# Side chains at the interface between an antibody Fv and a BetR domain protein

The starting design is an antibody Fv that sits against the helices of a bacterial target, a transcription regulator BetR N-terminal domain-containing protein.

Target sequence: MNTTLLKSQIILSNKRIPEIANELGISKSAFYRKLRGDSEFTRQEISKIINLLNLSVETAMAIFFNEKVSNKTLN

Starting design: VH: QVQLVQSGAEVKKPGASVKVSCKAFGYTFTDYLIHWVRQAPGQGLEWVGWIAIESGRTNYAQKFQGRVTMTRDTSISTAYMELSRLRSDDTAVYYCARSLVADPRFDIWGQGTMVTVSS VL: DIQMTQSPSSVSASVGDRVTIACRASESLAGPVNWYQQRPGKAPQLLIYATSKLASGVPSRFSGSGSGTDFTLTINSLQPEDFATYYCQQDDYGPITFGGGTKLEIK

This is the structural model for those sequences.
Amino acid sequence: MNTTLLKSQIILSNKRIPEIANELGISKSAFYRKLRGDSEFTRQEISKIINLLNLSVETAMAIFFNEKVSNKTLN
Amino acid sequence: QVQLVQSGAEVKKPGASVKVSCKAFGYTFTDYLIHWVRQAPGQGLEWVGWIAIESGRTNYAQKFQGRVTMTRDTSISTAYMELSRLRSDDTAVYYCARSLVADPRFDIWGQGTMVTVSS
Amino acid sequence: DIQMTQSPSSVSASVGDRVTIACRASESLAGPVNWYQQRPGKAPQLLIYATSKLASGVPSRFSGSGSGTDFTLTINSLQPEDFATYYCQQDDYGPITFGGGTKLEIK
Repeated sequence: MNTTLLKSQIILSNKRIPEIANELGISKSAFYRKLRGDSEFTRQEISKIINLLNLSVETAMAIFFNEKVSNKTLN
Repeated sequence: QVQLVQSGAEVKKPGASVKVSCKAFGYTFTDYLIHWVRQAPGQGLEWVGWIAIESGRTNYAQKFQGRVTMTRDTSISTAYMELSRLRSDDTAVYYCARSLVADPRFDIWGQGTMVTVSS
Repeated sequence: DIQMTQSPSSVSASVGDRVTIACRASESLAGPVNWYQQRPGKAPQLLIYATSKLASGVPSRFSGSGSGTDFTLTINSLQPEDFATYYCQQDDYGPITFGGGTKLEIK
């Protein structure tokens, strides 16, 4: 997971961590563990994050999956 | 030679507004956030907010919501902070500082602008 | 918002002493802590970033460590030029907050 890019998208969205965690149905502590990489986001959680942050397919693939998709890597 | 240069000291009466400028030199202005941080005399640092220079998006500390406006002019590499309805406890040195979006280390600071609010 | 509590608020020490400044977050941080040095009448300067990394030009007598809620700045072998106020700063995806500051006075 590209943690730096996810962090950028969260910061630019002006959404607060408790708000995002609540939408995922997890605690703030659980969300922080996933952000640190101590646990993984589930497919359901990734889908909710994509919708909540209004991520493009390119950005979502760059964050959560192999960044070598058909479009060039985000700079 | 990377630097931020701020406008000069201001003296204002309660109820007025102040607009402080912060001009960037020696780096790609649009790649960064500009943060505003204030320091009342003898006190600690207090974050006011940031502006993302490329998009113009802002985020303000709750304390300043409704009284602060941050803008920028990319053609002259300058960020602005305007604080309205001034009161005596707004007397402070106001700093601008840059960071990357995901890395809010403030590696370059302006020299500070003293804003004095007195009757 | 995350509160950062710095201690001590002031400290007096001699040249050559080891000084430790603590910073405690009101809740566990996902991100690192940065430290700033501010000399009287000057803007703050970045001292430590990413909890433990020295900023450019910062002497090796400075070090930072910590995780979760507890972070420290240590000065090994204090020098006269280290007279300043030190601030911690949290980086936790939201509004930025600073510790209240620690004023270091050299005896």

Nothing here is measured in a lab: structures are computed, and each effect is judged by how a prediction model rates the interface. Numbering is sequential along each chain, with binder residues marked heavy or light.

Heavy Trp50 and Val101 cover target Ile11 and Leu12, while light Tyr93 lies against target Lys7, Ile10, Ile17 and Leu35. Target Lys7 also forms a salt bridge with light Asp91 and a hydrogen bond with the backbone of heavy Ala102. Other polar contacts reach target Asn14, Arg16, Lys28 and Tyr32. Each candidate is built on the running best, initially this design, and compared with it.

## CDR-H2 and CDR-L1

Candidate 1 combines heavy Arg57→Lys with light Ala30→Gly. The arginine hydrogen-bonds to the backbone of target Leu12, and the alanine rests on target Tyr32. The pair outperforms the start in silico and becomes the running best. Heavy Lys57 now leans on target Leu12, light Gly30 only grazes target Tyr32, and light Tyr93 gains contact with that ring. A small resettling may explain the gain, but this candidate cannot separate the two mutations.

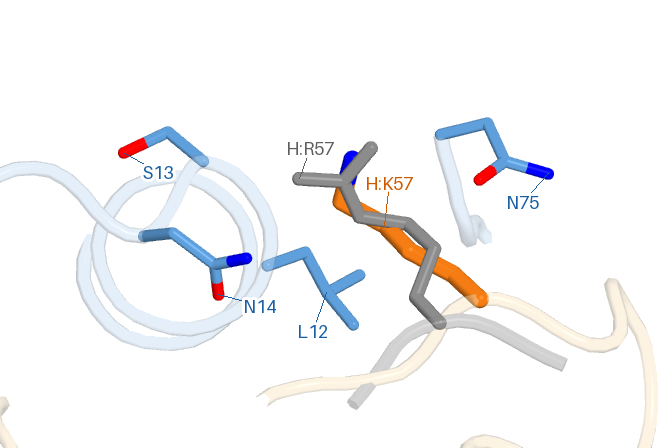
Heavy Arg57→Lys near target Leu12, Ser13 and Asn14, with the old side chain gray, the new one orange and target residues blue. These views use one predicted model apiece and draw its polar contacts as dashes; the text goes by what most predictions agree on, which may be fewer bonds.

Candidate 2 carries heavy Ser55→Thr and light Val33→Ile, at positions with no lasting target contact. The pair is predicted to be neutral, and the running best stands. Neither new side chain engages the target, although heavy Leu100 now meets target Asn75. An extra carbon at each of these sites seems to matter little.

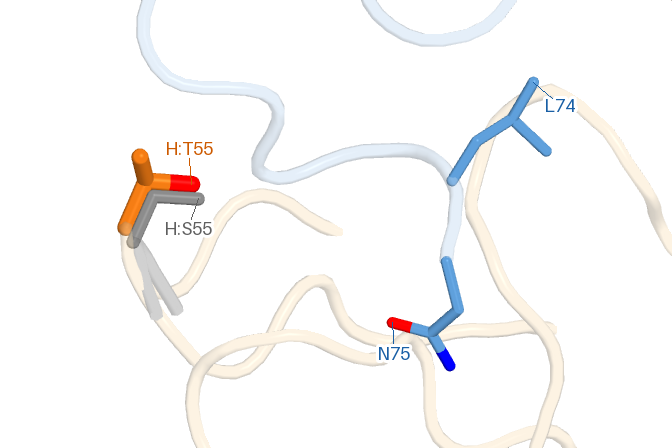
Heavy Ser55→Thr, shown with target Leu74 and Asn75.

## CDR-H3, CDR-L3 and their neighbors

Candidate 3 makes one mutation, heavy Val101→Gln, where the valine nestles against target Ser8, Ile11 and Leu12. Predicted affinity falls sharply, and valine stays. The model cannot place this Fv reliably, so its contacts are unknown. A longer, polar side chain probably makes a poor cover for two aliphatic target residues.

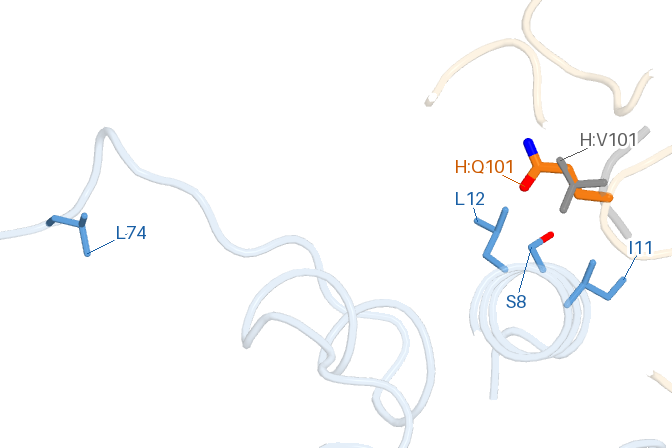
Heavy Val101→Gln, shown with target Ser8, Ile11 and Leu12.

In candidate 4, light Pro95→Tyr replaces a proline that lies against target Arg16. The mutation is predicted to be beneficial and joins the running best. The tyrosine keeps that contact and adds a hydrogen bond to the backbone of target Asn14. Meanwhile, heavy Lys57 leaves target Leu12 and heavy Ala102 leaves target Ser8. The added hold on the target's loop apparently outweighs those losses.

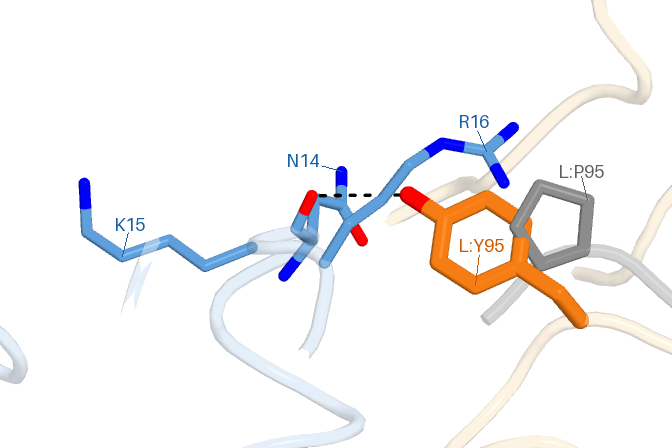
Light Pro95→Tyr beside target Asn14, Lys15 and Arg16.

Candidate 5 pairs light Glu27→Thr with light Tyr93→Lys. The glutamate forms a salt bridge with target Lys28, and the tyrosine touches target Lys7, Ile10, Ile17, Tyr32 and Leu35. This candidate scores far below the running best and is dropped. No dependable binding arrangement emerges. Placing a charge in a largely hydrophobic patch is a plausible cause, though removing the salt bridge may contribute.

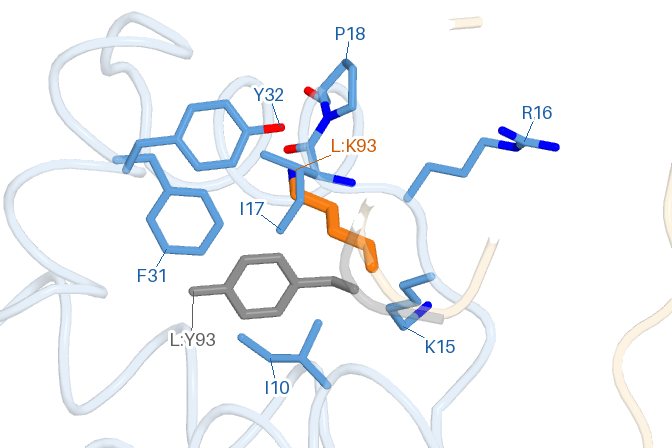
Light Tyr93→Lys overlaid on the earlier design's pose, with target Ile10, Ile17, Phe31 and Tyr32.

Candidate 6 brings heavy Ala102→Ser and light Tyr93→Trp. The alanine touches target Lys7 and bonds to it through the backbone, while the tyrosine occupies the patch just described. The pair underperforms in silico and is set aside. Both new residues keep their predecessors' contacts, but light Asp92 loses its hydrogen bond to target Tyr32. The larger ring may nudge its neighbor, although the serine cannot be ruled out.

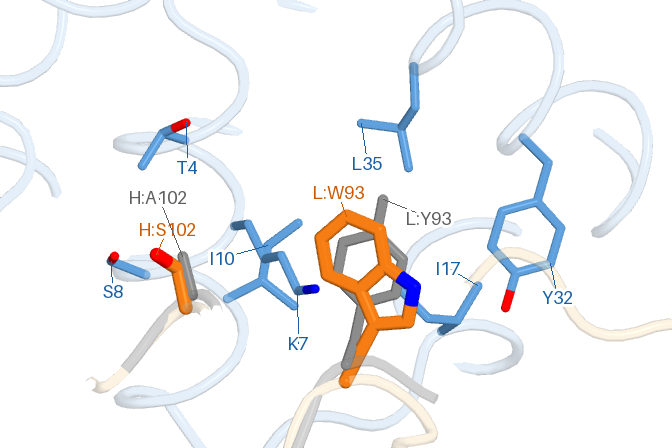
Light Tyr93→Trp and heavy Ala102→Ser among target Lys7, Ile10, Ile17, Tyr32 and Leu35.

Candidate 7 introduces heavy Trp50→Leu and light Tyr95→Gln. The tryptophan covers target Ile11 and Leu12, and the tyrosine engages target Asn14 and Arg16. Predicted affinity falls, so neither is kept. The leucine only brushes target Ile11, and the glutamine retains only the contact with target Arg16. Heavy Thr58 loses its backbone bond to target Asn14 and heavy Val101 slips off target Ile11, whose backbone now bonds to heavy Asn59. The smaller side chains probably fill this region less well than the rings.

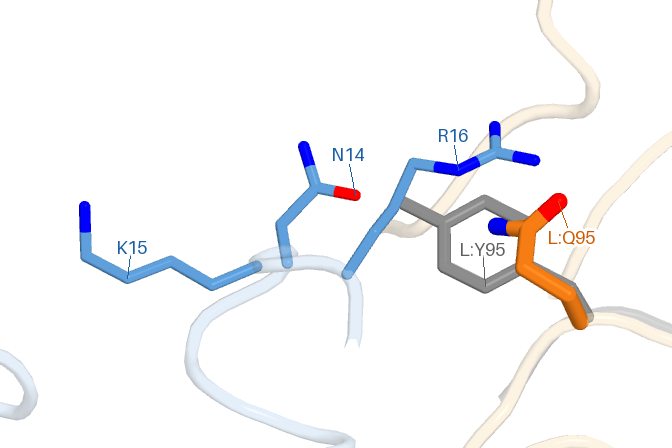
Light Tyr95→Gln beside target Asn14, Lys15 and Arg16.

## CDR-L1 near target Tyr32

Candidate 8 applies light Gly30→Ala alone, at a glycine that skims target Tyr32 and Arg36. It scores level with the running best, which keeps its glycine. The restored methyl group rests on target Tyr32, but this small contact appears to add little.

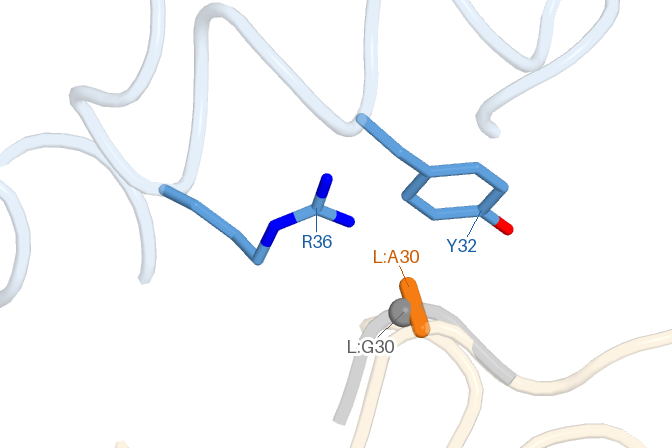
Light Gly30→Ala, shown with target Tyr32 and Arg36.

Candidate 9 combines light Gly30→Ala with light Gly31→Asn. The first glycine skims target Tyr32 and Arg36, and the second has no consistent partner. Predicted affinity rises, and both mutations enter the running best. The alanine again meets target Tyr32, while the asparagine hydrogen-bonds to target Lys7. Since alanine alone is neutral, the asparagine is the likely source of the gain, giving the lysine's charged tip another acceptor.

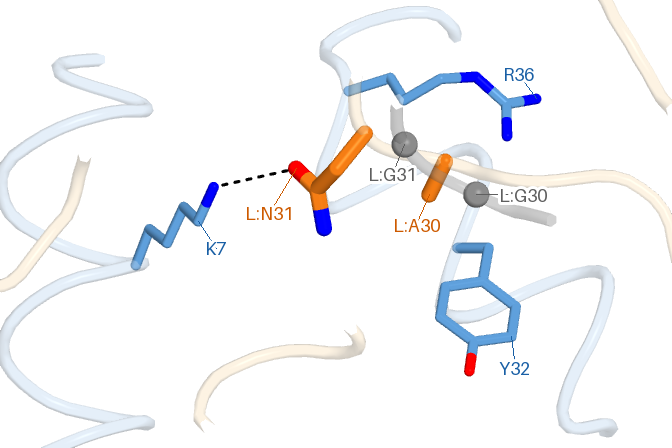
Light Gly30→Ala and Gly31→Asn with target Lys7, Tyr32 and Arg36.

## The loops around target Lys7, Ile11 and Tyr32

Candidate 10 carries heavy Ala102→Gln and light Gly94→Val. In the running best, the alanine touches target Lys7 and Ser8 and bonds to the lysine through its backbone, while the glycine grazes target Ile11. The pair is predicted to be strongly deleterious and is discarded. The glutamine contacts target Thr4 and Ser8 but leaves the lysine, and the valine meets target Arg16. Light Tyr93 gains target Ile11, yet light Asp92 and Tyr95 lose their hydrogen bonds. Extra bulk at either site may push the loops out of register.

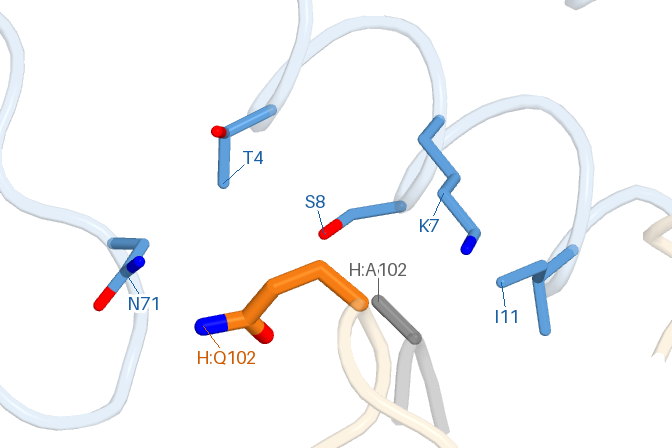
Heavy Ala102→Gln among target Thr4, Lys7, Ser8 and Ile11.

In candidate 11, heavy Trp50→Val replaces the ring over target Ile11 and Leu12, and light Ala30→Val enlarges the residue on target Tyr32. The design underperforms by a wide margin in silico and is not retained. Light Val30 reaches both target Tyr32 and Arg36, but heavy Val50 makes no lasting contact. Heavy Val101 also loses target Ile11, and light Tyr95 loses its bond to target Asn14. The echo of candidate 7 suggests that the tryptophan's breadth matters, though neither candidate isolates it.

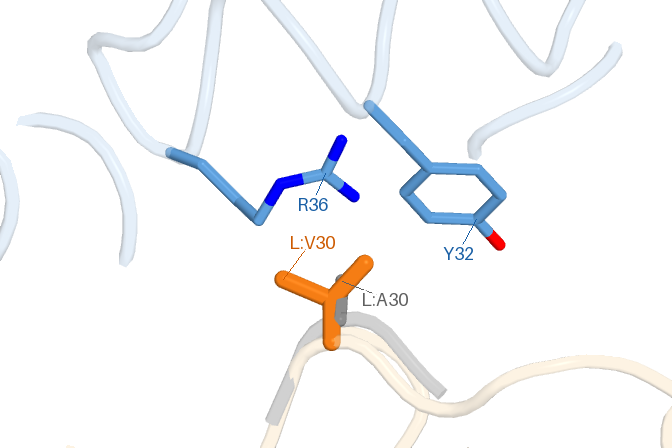
Light Ala30→Val, shown with target Tyr32 and Arg36.

Candidate 12 moves a negative charge through light Asp91→Asn and light Tyr95→Asp. The original aspartate pairs with target Lys7, and the tyrosine engages target Asn14 and Arg16. Predicted affinity drops steeply, leaving the running best unchanged. Light Asn91 hardly reaches the lysine. Light Asp95 forms a salt bridge with target Arg16 but lacks the bond to target Asn14, and heavy Trp50 loses target Leu12. The new ion pair seems unable to replace what is given up.

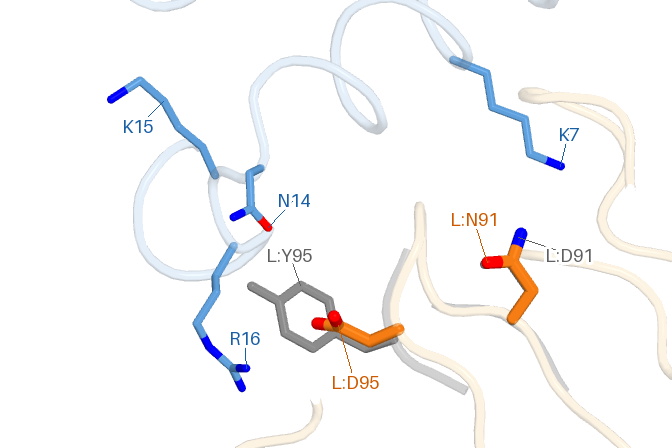
Light Tyr95→Asp and Asp91→Asn with target Lys7, Asn14 and Arg16.

Candidate 13 changes only heavy Ala102→Leu, at the residue that touches target Ser8 and bonds to target Lys7. The mutation is predicted to be highly damaging, and alanine stays. Leucine still touches both residues, but the lysine loses its bonds to this backbone, to light Asn31 and to light Asp91. Light Tyr93 shifts from target Ile10 to Ile11, and heavy Asn59 gains a hydrogen bond to target Asn14. Serine preserves the backbone bond here while glutamine and leucine do not, which points to size as the problem.

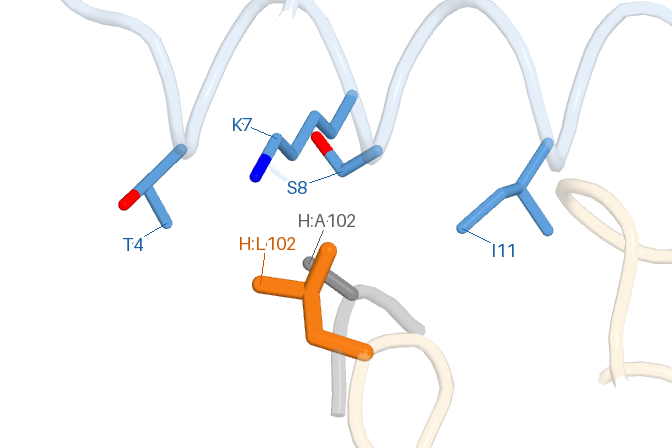
Heavy Ala102→Leu among target Thr4, Lys7, Ser8 and Ile11.

Candidate 14 makes light Asp91→Ser and light Asp92→Phe, replacing the salt bridge partner of target Lys7 and the hydrogen bond partner of target Tyr32. It scores far below the running best and goes no further. The phenylalanine lies against target Ile17 and Tyr32, and light Tyr93 gains target Ile11, but the serine finds no partner. Target Lys7 also loses its bonds to heavy Ala102 and light Asn31, and light Ala30 leaves target Tyr32. Added hydrophobic contact apparently cannot make up for the polar network.

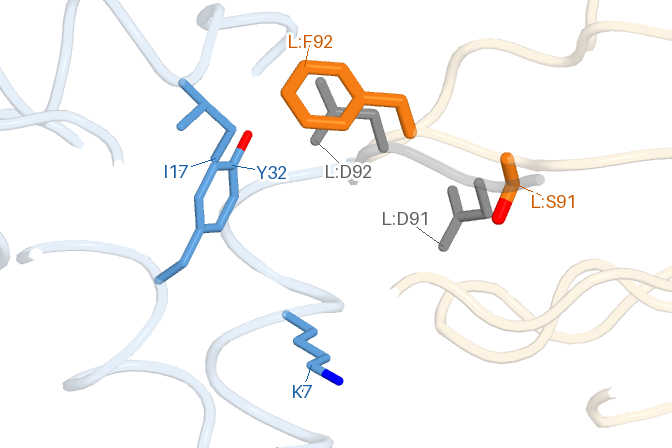
Light Asp92→Phe and Asp91→Ser with target Lys7, Ile17 and Tyr32.

Candidate 15 joins heavy Asn59→Asp to light Asp92→Lys. The asparagine sits against target Asn14, and the aspartate hydrogen-bonds to target Tyr32. Together the mutations are predicted to be severely deleterious, and neither is kept. The modelled placement is too uncertain to read contacts from. A positive charge may be unwelcome on this lysine- and arginine-rich target face, though the new heavy-chain acid could also be costly.

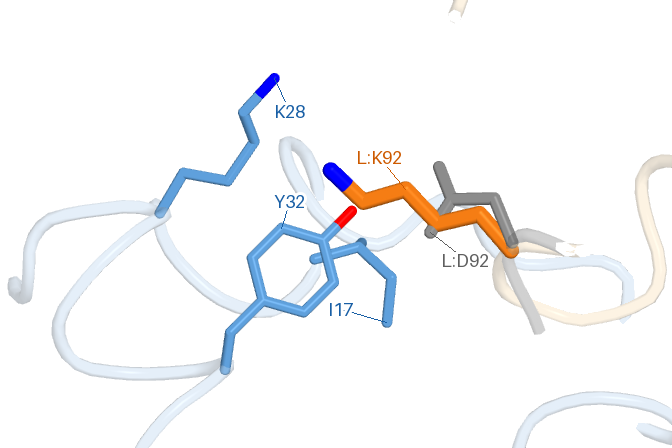
Light Asp92→Lys overlaid on the earlier design's pose, with target Ile17, Lys28 and Tyr32.

## CDR-H3 over target Ile11 and Leu12

Candidate 16 combines heavy Val101→Asn with light Gly94→Ala. The valine covers target Ser8, Ile11 and Leu12, and the glycine just reaches target Ile11. Predicted affinity falls a long way, so the running best holds. The asparagine touches target Ser8 and Thr73 but abandons the aliphatic pair, while the alanine settles on target Ile11. As with glutamine, polarity at heavy position 101 is the likely problem, although losing the glycine's flexibility may add to it.

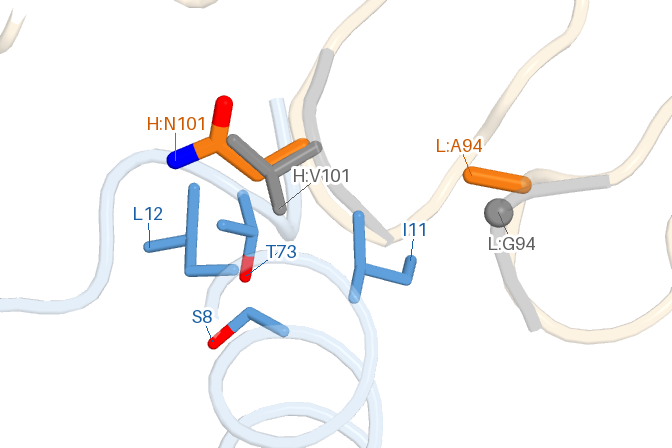
Heavy Val101→Asn and light Gly94→Ala with target Ser8, Ile11, Leu12 and Thr73.

Candidate 17 combines heavy Val101→Ile with light Ile96→Leu. The valine covers the same target residues, and light Ile96 has no regular target contact. The pair is predicted to be tolerated, with no clear gain, and is not carried forward. Heavy Ile101 keeps target Ser8, Ile11 and Leu12, while light Leu96 stays out of contact. This fits a preference for a branched hydrophobic side chain at heavy position 101.

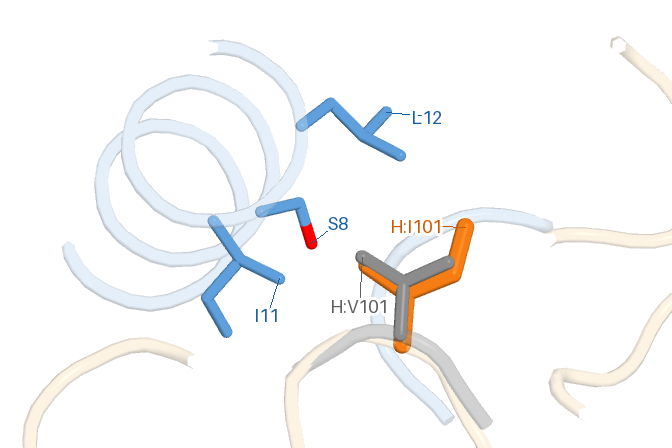
Heavy Val101→Ile, shown with target Ser8, Ile11 and Leu12.

## The whole interface

The overall best is candidate 9, which scores far above the starting design. It carries heavy Arg57→Lys, light Gly31→Asn and light Pro95→Tyr, with light position 30 back at alanine.

Final design: VH: QVQLVQSGAEVKKPGASVKVSCKAFGYTFTDYLIHWVRQAPGQGLEWVGWIAIESGKTNYAQKFQGRVTMTRDTSISTAYMELSRLRSDDTAVYYCARSLVADPRFDIWGQGTMVTVSS VL: DIQMTQSPSSVSASVGDRVTIACRASESLANPVNWYQQRPGKAPQLLIYATSKLASGVPSRFSGSGSGTDFTLTINSLQPEDFATYYCQQDDYGYITFGGGTKLEIK

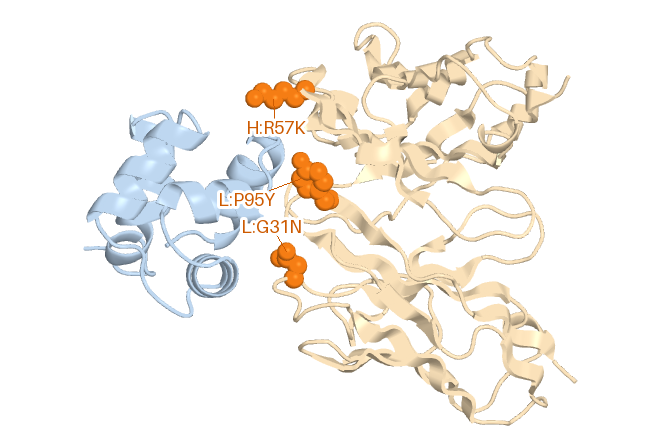
The final complex, with the target pale blue, the binder pale orange and side chains that differ from the start as orange spheres.

The predictions favor a binder that surrounds target Lys7 with polar partners: an acid at light 91, an asparagine at light 31 and the backbone of a small residue, preferably alanine, at heavy 102. Beside that network, they favor hydrophobic cover for target Ile11 and Leu12, from tryptophan at heavy 50 and valine or isoleucine at heavy 101. Tyrosine at light 95 suits the target's loop, meeting both target Arg16 and the backbone of target Asn14.

The favored design also keeps light Tyr93 on the patch around target Ile10, Ile17 and Leu35, light Asp92 on target Tyr32, and light Asp1 and Glu27 opposite target Arg16 and Lys28. Light Asp1 is never varied, and the evidence for the others, as for heavy Trp50 and light Asp91, comes from paired mutations.

The clearest things to avoid, according to the predictions, are bulk at heavy 102 and a polar side chain at heavy 101. Less directly, they argue against shrinking heavy Trp50, enlarging light Gly94, replacing light Tyr93 or removing the acids at light 91 and 92. New contacts are not expected to help when they cost the bonds around target Lys7.